The binder, an antibody Fv, covered a patch of loops and flanking helices on a redoxin domain protein from Acidobacteriota. This surface combined a loop tryptophan and several other nonpolar side chains with polar and charged residues.

Target sequence: MLVGAAAAADRQAVRADLQPPAERKAAPEFALRDSSGRSVSLKKFRGKVVLLDFWALWCHGCKEEIPWFVEFQRKYGSKGLTVVGVSLDEEGWKVVRPFLAKASIPYRILLGNEATAKKYGTENMPDAFLIDRHGRIAATYVGLVDRGNVEANLRTMLNAD

Starting design: VH: EVQLVQSGAEVKKPGSSVKVSCKASGGSITTVLVSWVRQAPGQGLEWMGVILAEYGLINYAQKFQGRVTITADESTSTAYMELSSLRSEDTAVYYCARDGEYGFYLESWGQGTLVTVSS VL: NFMLTQPHSVSESPGKTVTISCTRSSGKIDKSDIQWYQQRPGSAPTTVIYENSKRPSGVPDRFSGSIDSSSNSASLTISGLKTEDEADYYCQSFKFFRASYVFGGGTKLTVL

Predicted complex (target, then binder):
């Protein structure tokens, strides 16, 4: 066990427990543009488990999670998972498109805004939400996620009905 | 440890421009956030703007929008800040500062560059 | 938009403890990441606290940071004061959505 990497102890990953279905609240609705200008709303994903990720290019922790979420989309997409990345970059597509051109992200990236972030209570980043097949928030992650915890939770959600 | 070495002091006339350089060793200048912060004599720290050159992300403080240009050159490991239309109140020490790997804090600072604007 | 307000100066004797406050004018501080910088005369600033309470490698554990939701403020606490702690101290936070940094006005610490 290495304490010598001061950074390793400083990256305390966030874990969450799934809320019981009866306690879940409806996820705030949105209609946001993808890179081709199409409007994408949350209700489009009813019947799927959604991993909703608020991120920005200036957020180092956000970019650390992206490879994990790419893997989740590849592994669980056919089983009913959809990952949705919502960029909060104020500069918009001007800076986001160059990033996407370099990254091979197989999931949807939408351009977010302050109003949508406020509805979700996002006041820092990264923030992620697991949303069940009925559009309700089952778990909230404030900070850098514990990869194993997110994967265990989404697997549990995918296996529920 | 990343070290940032800035260009030397400059004396400028009002209405002119200054370009300050910030060379990094021991770490990247383009893959992390790099900010410019100034400090007028006897005053506090004033954030001017930030660049993440790898992705072309640049954001300026509203006060300097239109007068400041921040750039970076990966091949020379050097960031630049250019301030135009100089006034006497732009007399200050100008610092470059490089973000820490694990948070939004200015982990490494250059030694500062005094820019004096006088007629 | 918000401001960070610090006392202009504080003083205390060697060996004692001092606390420097940093009050956020609007929005809740308990969701912020607050940094603290030390600037000795004639020198560039250095980081003593990041992410509210974490210390960079090499910063003594007599430096600590905290958040108080009820007063909407952050605090830098320096125990066992030494004469070399005499410096200006700045808090810094982040403007959400603008990728921008906000500094407090700075506090001059005198160790007498």
């Amino acid at each position: 066990m290495l304490v010598g990497a001061a950074a390793a102890a400083d990256r305390q990953a966030v874990r969450a427990d799934l809320q019981p279905p009866a306690e879940r609240k409806a996820a705030p609705e949105f209609a946001l543009r993808d890179s081709s200008g199409r409007s994408v709303s949350l209700k489009k994903f009813r019947g799927k488990v959604v991993l909703l990720d608020f991120w920005a290019l200036w957020c180092h922790g956000c970019k650390e999670e992206i490879p994990w979420f790419v893997e989740f989309q590849r592994k669980y997409g056919s089983k009913g998972l959809t990952v949705v990345g919502v960029s909060l970059d104020e500069e918009g597509w001007k800076v986001v498109r160059p990033f996407l051109a370099k990254a091979s992200i197989p999931y949807r990236i939408l351009l977010g805004n302050e109003a949508t972030a406020k509805k979700y209570g996002t006041e820092n980043m990264p923030d992620a939400f697991l949303i069940d097949r009925h559009g309700r928030i089952a778990a909230t992650y404030v900070g850098l996620v514990d990869r194993g915890n997110v994967e265990a939770n989404l697997r549990t959600m995918l296996n529920a009905d | 440890e990343v070290q940032l070495v800035q260009s030397g002091a400059e004396v400028k006339k009002p209405g002119s421009s200054v370009k300050v350089s910030c060379k990094a060793s021991g770490g990247s200048i383009t893959t992390v956030l790099v900010s410019w912060v100034r400090q007028a004599p006897g005053q506090g720290l004033e954030w001017m703007g930030v660049i993440l050159a790898e992705y072309g992300l640049i954001n300026y403080a509203q006060k300097f929008q239109g007068r400041v240009t921040i750039t970076a050159d990966e091949s020379t490991s050097t960031a630049y800040m250019e301030l135009s239309s100089l006034r006497s109140e732009d007399t200050a020490v100008y610092y470059c500062a490089r973000d820490g790997e694990y948070g939004f804090y200015l982990e490494s600072w250059g030694q500062g560059t005094l820019v004096t604007v006088s007629s | 938009n918000f401001m960070l307000t610090q006392p202009h100066s504080v003083s205390e004797s060697p060996g004692k403890t001092v606390t420097i406050s940093c009050t956020r004018s609007s929005g809740k501080i308990d969701k912020s990441d607050i940094q603290w910088y030390q600037q000795r005369p004639g020198s560039a600033p250095t980081t003593v606290i990041y992410e509210n309470s974490k210390r960079p490698s090499g910063v003594p554990d007599r430096f600590s940071g905290s958040i108080d939701s009820s007063s909407n403020s952050a605090s830098l606490t320096i125990s066992g004061l030494k004469t070399e702690d005499e410096a200006d101290y700045y808090c810094q936070s982040f403007k959400f959505f603008r990728a921008s940094y906000v500094f407090g006005g700075g506090t001059k610490l005198t160790v007498l």

All structures and outcomes here were computed by a structure prediction model, not measured, and real binding may differ. Binder residues are marked VH or VL, and unmarked residues belong to the target. Numbering is sequential along each chain.

## Mutant 1: VL F96K

VL F96K reduced predicted binding. In CDR-L3, the phenylalanine had rested against L88 and the loop from T122 to M125. With lysine, the model could not place the binder reliably, suggesting that this site preferred an aromatic ring to a flexible, charged chain. The starting sequence remained the working design.

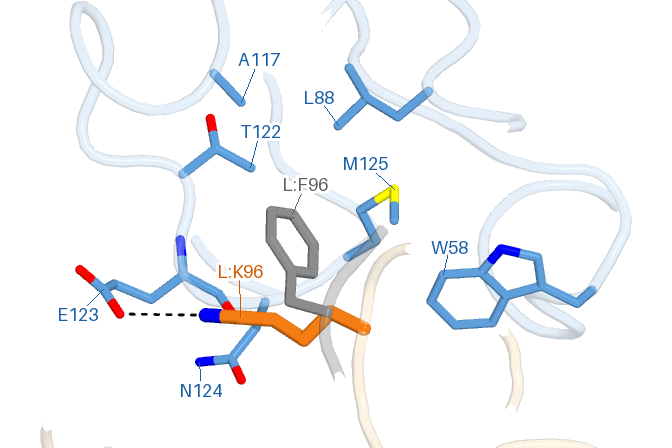
VL F96K near L88 and T122 to M125, with the old side chain in gray, the new one in orange and target residues in blue. The close-ups each come from a single predicted structure, whose polar contacts are dashed; the text counts only contacts that most of the models share.

## Mutant 2: VH N59R

With VH N59R in CDR-H2, the Fv was more likely to bind, by the model. The asparagine had made no stable contact, whereas arginine formed salt bridges with E90 and E91, probably because it had both the reach and the charge for this acidic loop. The binder shifted, and VH Y102 left R11. This mutant became the working design.

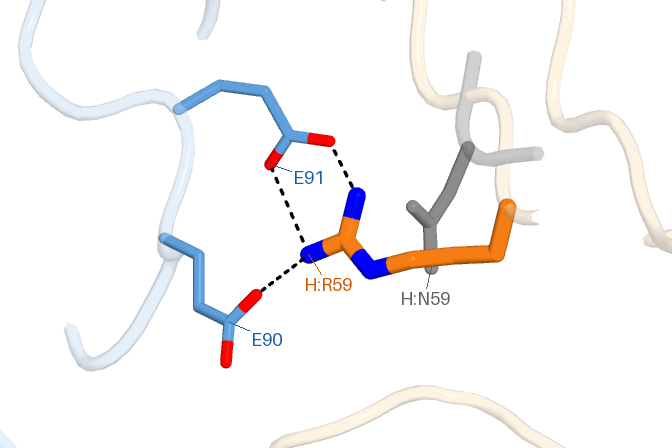
VH N59R beside E90 and E91.

## Mutant 3: VL A99R

VL A99R in CDR-L3 brought a predicted gain and was kept. The alanine had no lasting contact in the working design, while arginine lay against W58 and paired with E91. Its long, positive side chain plausibly suited a ring and a carboxylate at once. As the pose adjusted, VH R59 gave up E91 but retained E90, VH Y55 reached K63, and VH L57 met V95.

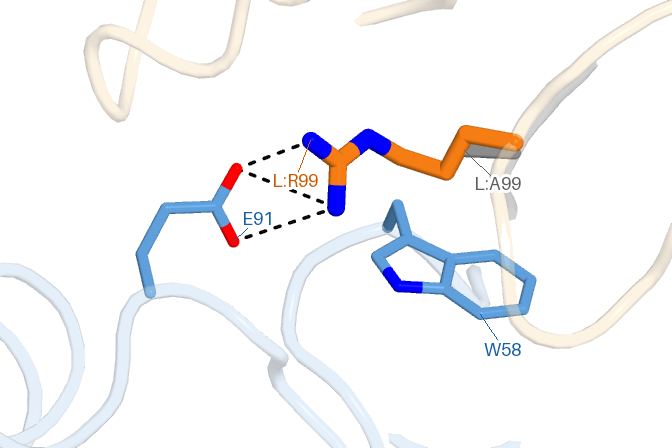
VL A99R with W58 and E91.

## Mutant 4: VL K28D

Predicted binding was essentially unchanged by VL K28D. The CDR-L1 lysine had not engaged the target, and aspartate only grazed E123, so the position seemed too peripheral for charge reversal to matter. The mutation was dropped.

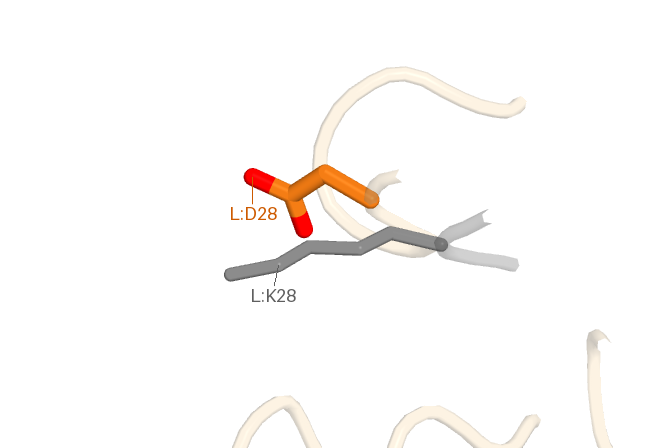
VL K28D, with no target residue near enough to draw.

## Mutant 5: VH F104Y

VH F104Y in CDR-H3 gave no clear predicted gain or loss and was not retained. Tyrosine preserved the contact with W58 but lost that with C59, while VL F96 picked up L88 and T122. Either ring appeared acceptable beside the tryptophan.

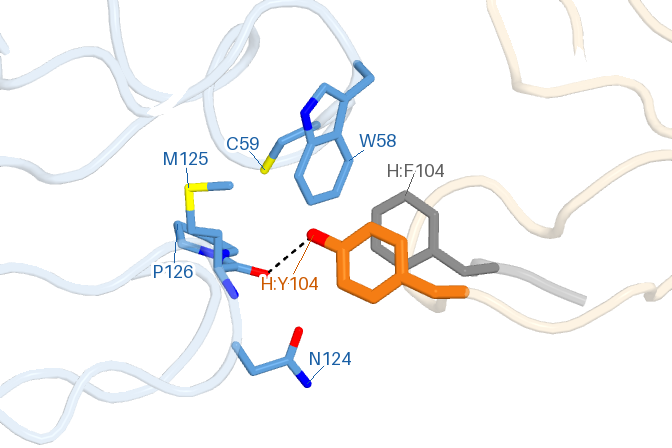
VH F104Y near W58, C59 and N124 to P126.

## Mutant 6: VH T30V, VH R59N, VL R99A

The mutant combining VH T30V with the reversions VH R59N and VL R99A was expected to be a much weaker binder. VH position 30, in CDR-H1, made no stable contact with either side chain. The reversions removed the salt bridges to E90 and E91, although VL A99 still touched W58. Given the earlier single mutants, losing the arginines was the likeliest cause, and the working design stood.

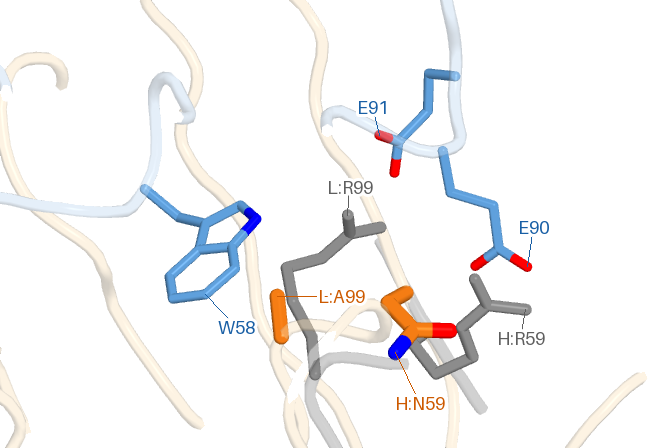
VL R99A and VH R59N with W58, E90 and E91.

## Mutant 7: VH F104I, VL F94L

Together, VH F104I and VL F94L produced a predicted loss and were discarded. Both phenylalanines had pressed against W58, and VH F104 also against C59. In the shifted pose, isoleucine merely brushed A7 and A9, and leucine had no consistent partner. Smaller aliphatic side chains probably enclosed W58 less well, though neither mutation was tested alone.

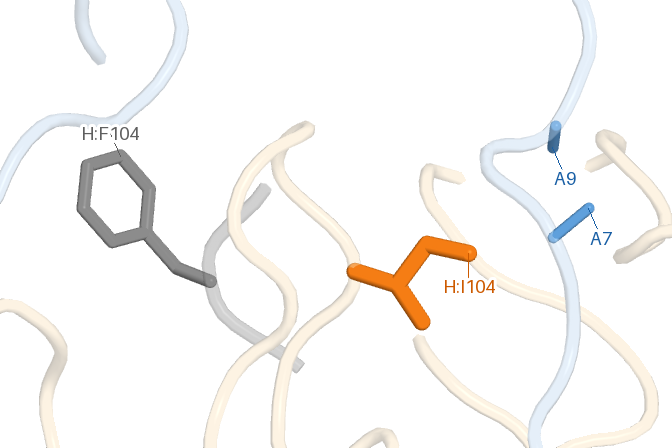
VH F104I near A7 and A9, with the old binder superposed on the new pose.

## Mutant 8: VL K31Y, VL R99N

Predicted binding fell sharply with VL K31Y and VL R99N, and neither was kept. In CDR-L1, tyrosine lay against E123 as lysine had. Asparagine contacted W58 and hydrogen-bonded to it, but lacked the salt bridge to E91, which passed to VH R59 as the binder moved. Loss of the arginine may have dominated, but the tyrosine could also have contributed.

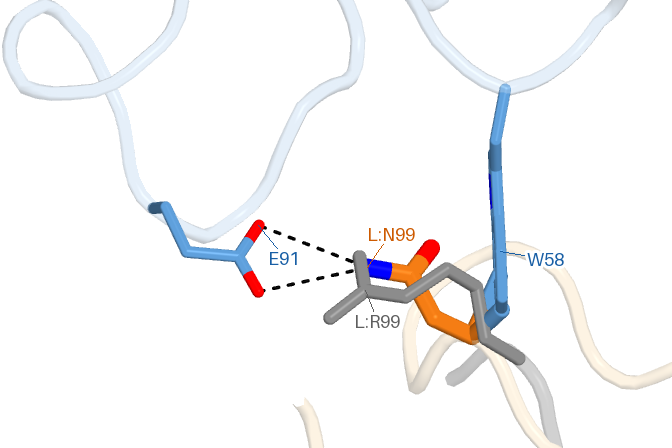
VL R99N beside W58 and E91.

## Mutant 9: VH Y55P

VH Y55P left the Fv about as likely to bind, by the model. The CDR-H2 tyrosine had covered L57, K63 and F99 of the target, whereas proline only skimmed L57 and V95. New contacts, including VH L33 with W58, may have compensated. The working design kept tyrosine.

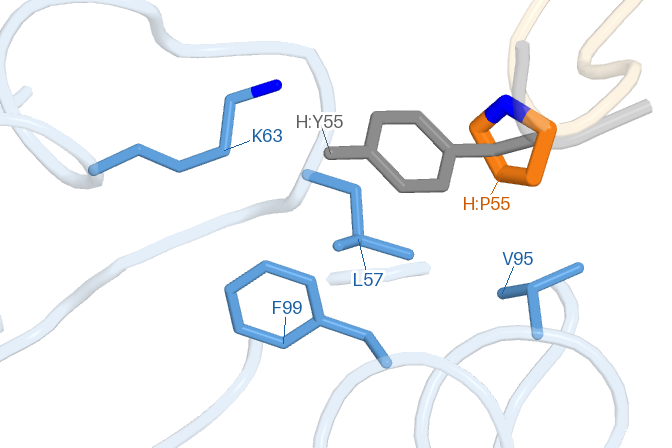
VH Y55P among target residues L57, K63, V95 and F99.

## Mutant 10: VL F96Y, VL R98Q

VL F96Y with VL R98Q had little effect on predicted binding, and the pair was set aside. Tyrosine maintained the ring's contacts with W58 and E123 to M125, consistent with an aromatic preference there. At VL position 98, an unengaged arginine gave way to a glutamine that scarcely reached E114.

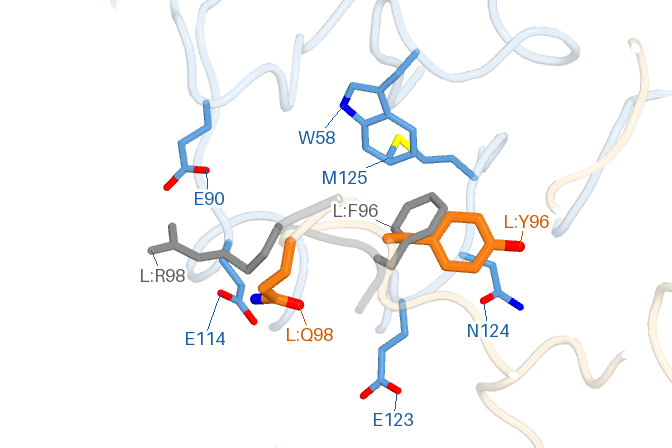
VL F96Y and VL R98Q with W58, E90, E114 and E123 to M125.

## Mutant 11: VH Y55H, VH E101K

VH Y55H and VH E101K yielded an expected stronger binder, which became the working design. Histidine stayed against target L57, lost F99 and formed a hydrogen bond to K63. In CDR-H3, lysine settled against H60, which glutamate had only grazed. VH E54 also gained a salt bridge to K63, and VH Y102 moved from H60 to G61. Polar pairing at K63 and closer packing at H60 could each have helped.

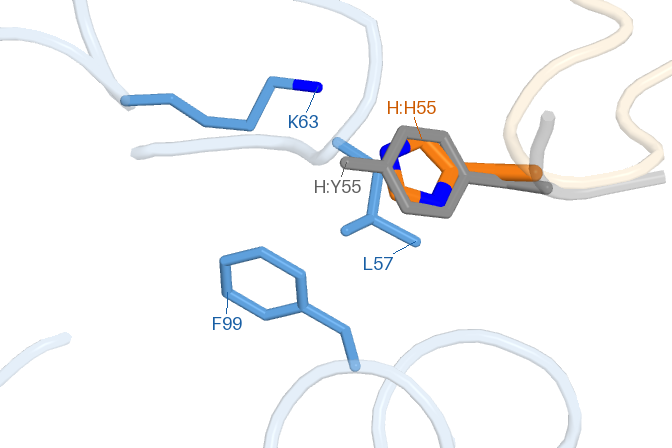
VH Y55H with target residues L57, K63 and F99.

## Mutant 12: VH L33D, VH G100V

VH L33D plus VH G100V caused a large predicted loss and was rejected. Light contacts from the CDR-H1 leucine to W58 and the CDR-H3 glycine to A6 disappeared. So did the salt bridges from VH E54 to K63 and VL R99 to E91. A charge near the tryptophan, or a branched side chain in CDR-H3, may have disturbed the neighboring loops.

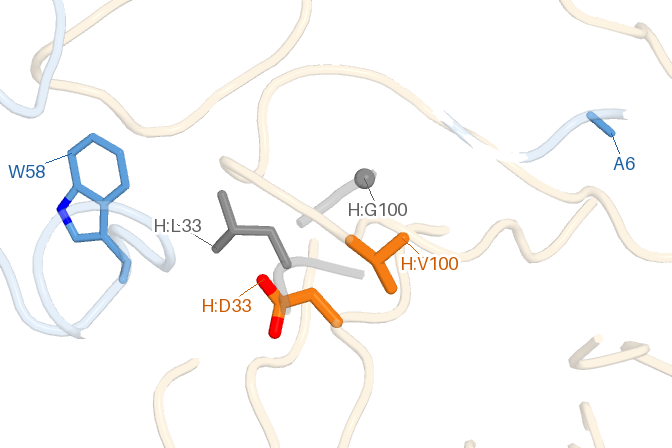
VH L33D and VH G100V with A6 and W58.

## Mutant 13: VH H55N, VH L57W, VL R99M

With VH H55N, VH L57W and VL R99M, the Fv was far less likely to bind, by the model. Asparagine retained the hydrogen bond to K63 but lost target L57. The new CDR-H2 tryptophan touched W58 without the leucine's contacts to E91 and V95. Methionine also met W58 but could not form a salt bridge with E91, and the pose shifted. Any of these losses could have mattered, and no mutation was carried forward.

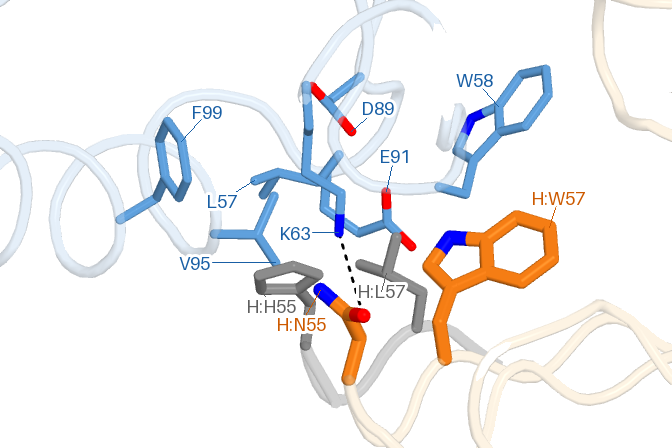
VH L57W and VH H55N near target residues L57, W58, K63, E91 and V95.

## Mutant 14: VL R98Y

Predicted binding stayed about level with VL R98Y, which was not adopted. The arginine, by now paired with E90, was replaced by a tyrosine hydrogen-bonded to E114. One polar contact apparently offset the other.

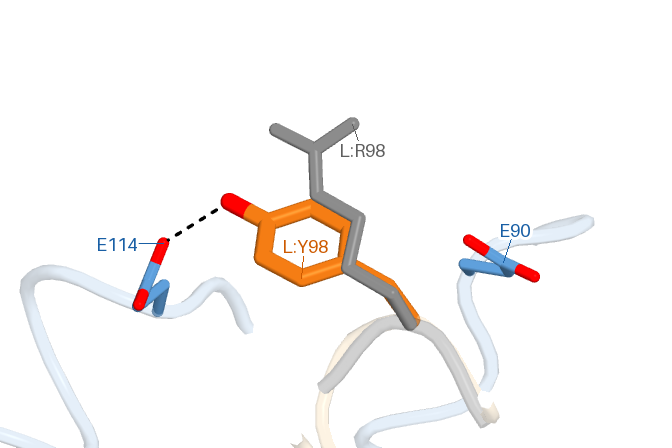
VL R98Y with E90 and E114.

## Mutant 15: VH G100A, VL S32N, VL S100A

VH G100A, VL S32N and VL S100A together improved predicted binding and were kept. They lay in CDR-H3, CDR-L1 and CDR-L3, respectively. Only the glycine had brushed the target, at A6, and no new side chain engaged it steadily, so the contacts did not explain the gain.

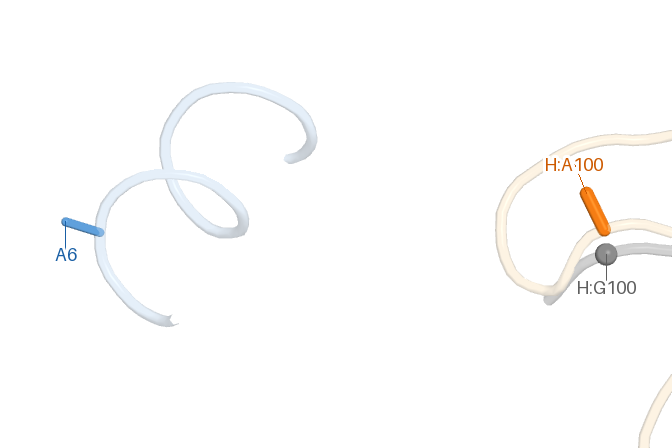
VH G100A with A6.

## What the predictions favored

Mutant 15 was the best design and was expected to be a much stronger binder than the start. It carried Y55H, N59R, G100A and E101K in VH, and S32N, A99R and S100A in VL.

Final design: VH: EVQLVQSGAEVKKPGSSVKVSCKASGGSITTVLVSWVRQAPGQGLEWMGVILAEHGLIRYAQKFQGRVTITADESTSTAYMELSSLRSEDTAVYYCARDAKYGFYLESWGQGTLVTVSS VL: NFMLTQPHSVSESPGKTVTISCTRSSGKIDKNDIQWYQQRPGSAPTTVIYENSKRPSGVPDRFSGSIDSSSNSASLTISGLKTEDEADYYCQSFKFFRRAYVFGGGTKLTVL

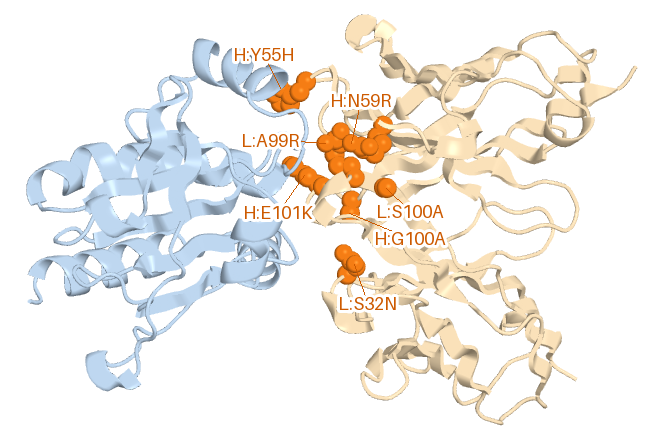
The final complex, with the target in pale blue, the binder in pale orange and side chains that differ from the start as orange spheres.

The confidently modelled final interface centered on W58, enclosed by VH L33, VH L52, VH L57, VH F104, VL F94 and VL F96. The predictions favored aromatic rings at the last three positions, with tyrosine tolerated at VH 104 and VL 96. They also favored arginines at VH 59 and VL 99, facing E90 and E91, each supported by a single mutant. VH H55 near K63 and VH K101 against H60 were favored as a pair, while VL 28 and VL 98 tolerated change.

The predictions argued against lysine at VL 96 and against exchanging both VH F104 and VL F94 for aliphatic residues. They also disfavored combining an acid at VH 33 with valine at VH 100. Every mutant that replaced VL R99 showed a large predicted loss, although always alongside other mutations. By the model, this target preferred a nonpolar, aromatic enclosure for its tryptophan and long, positive side chains for its acidic loop.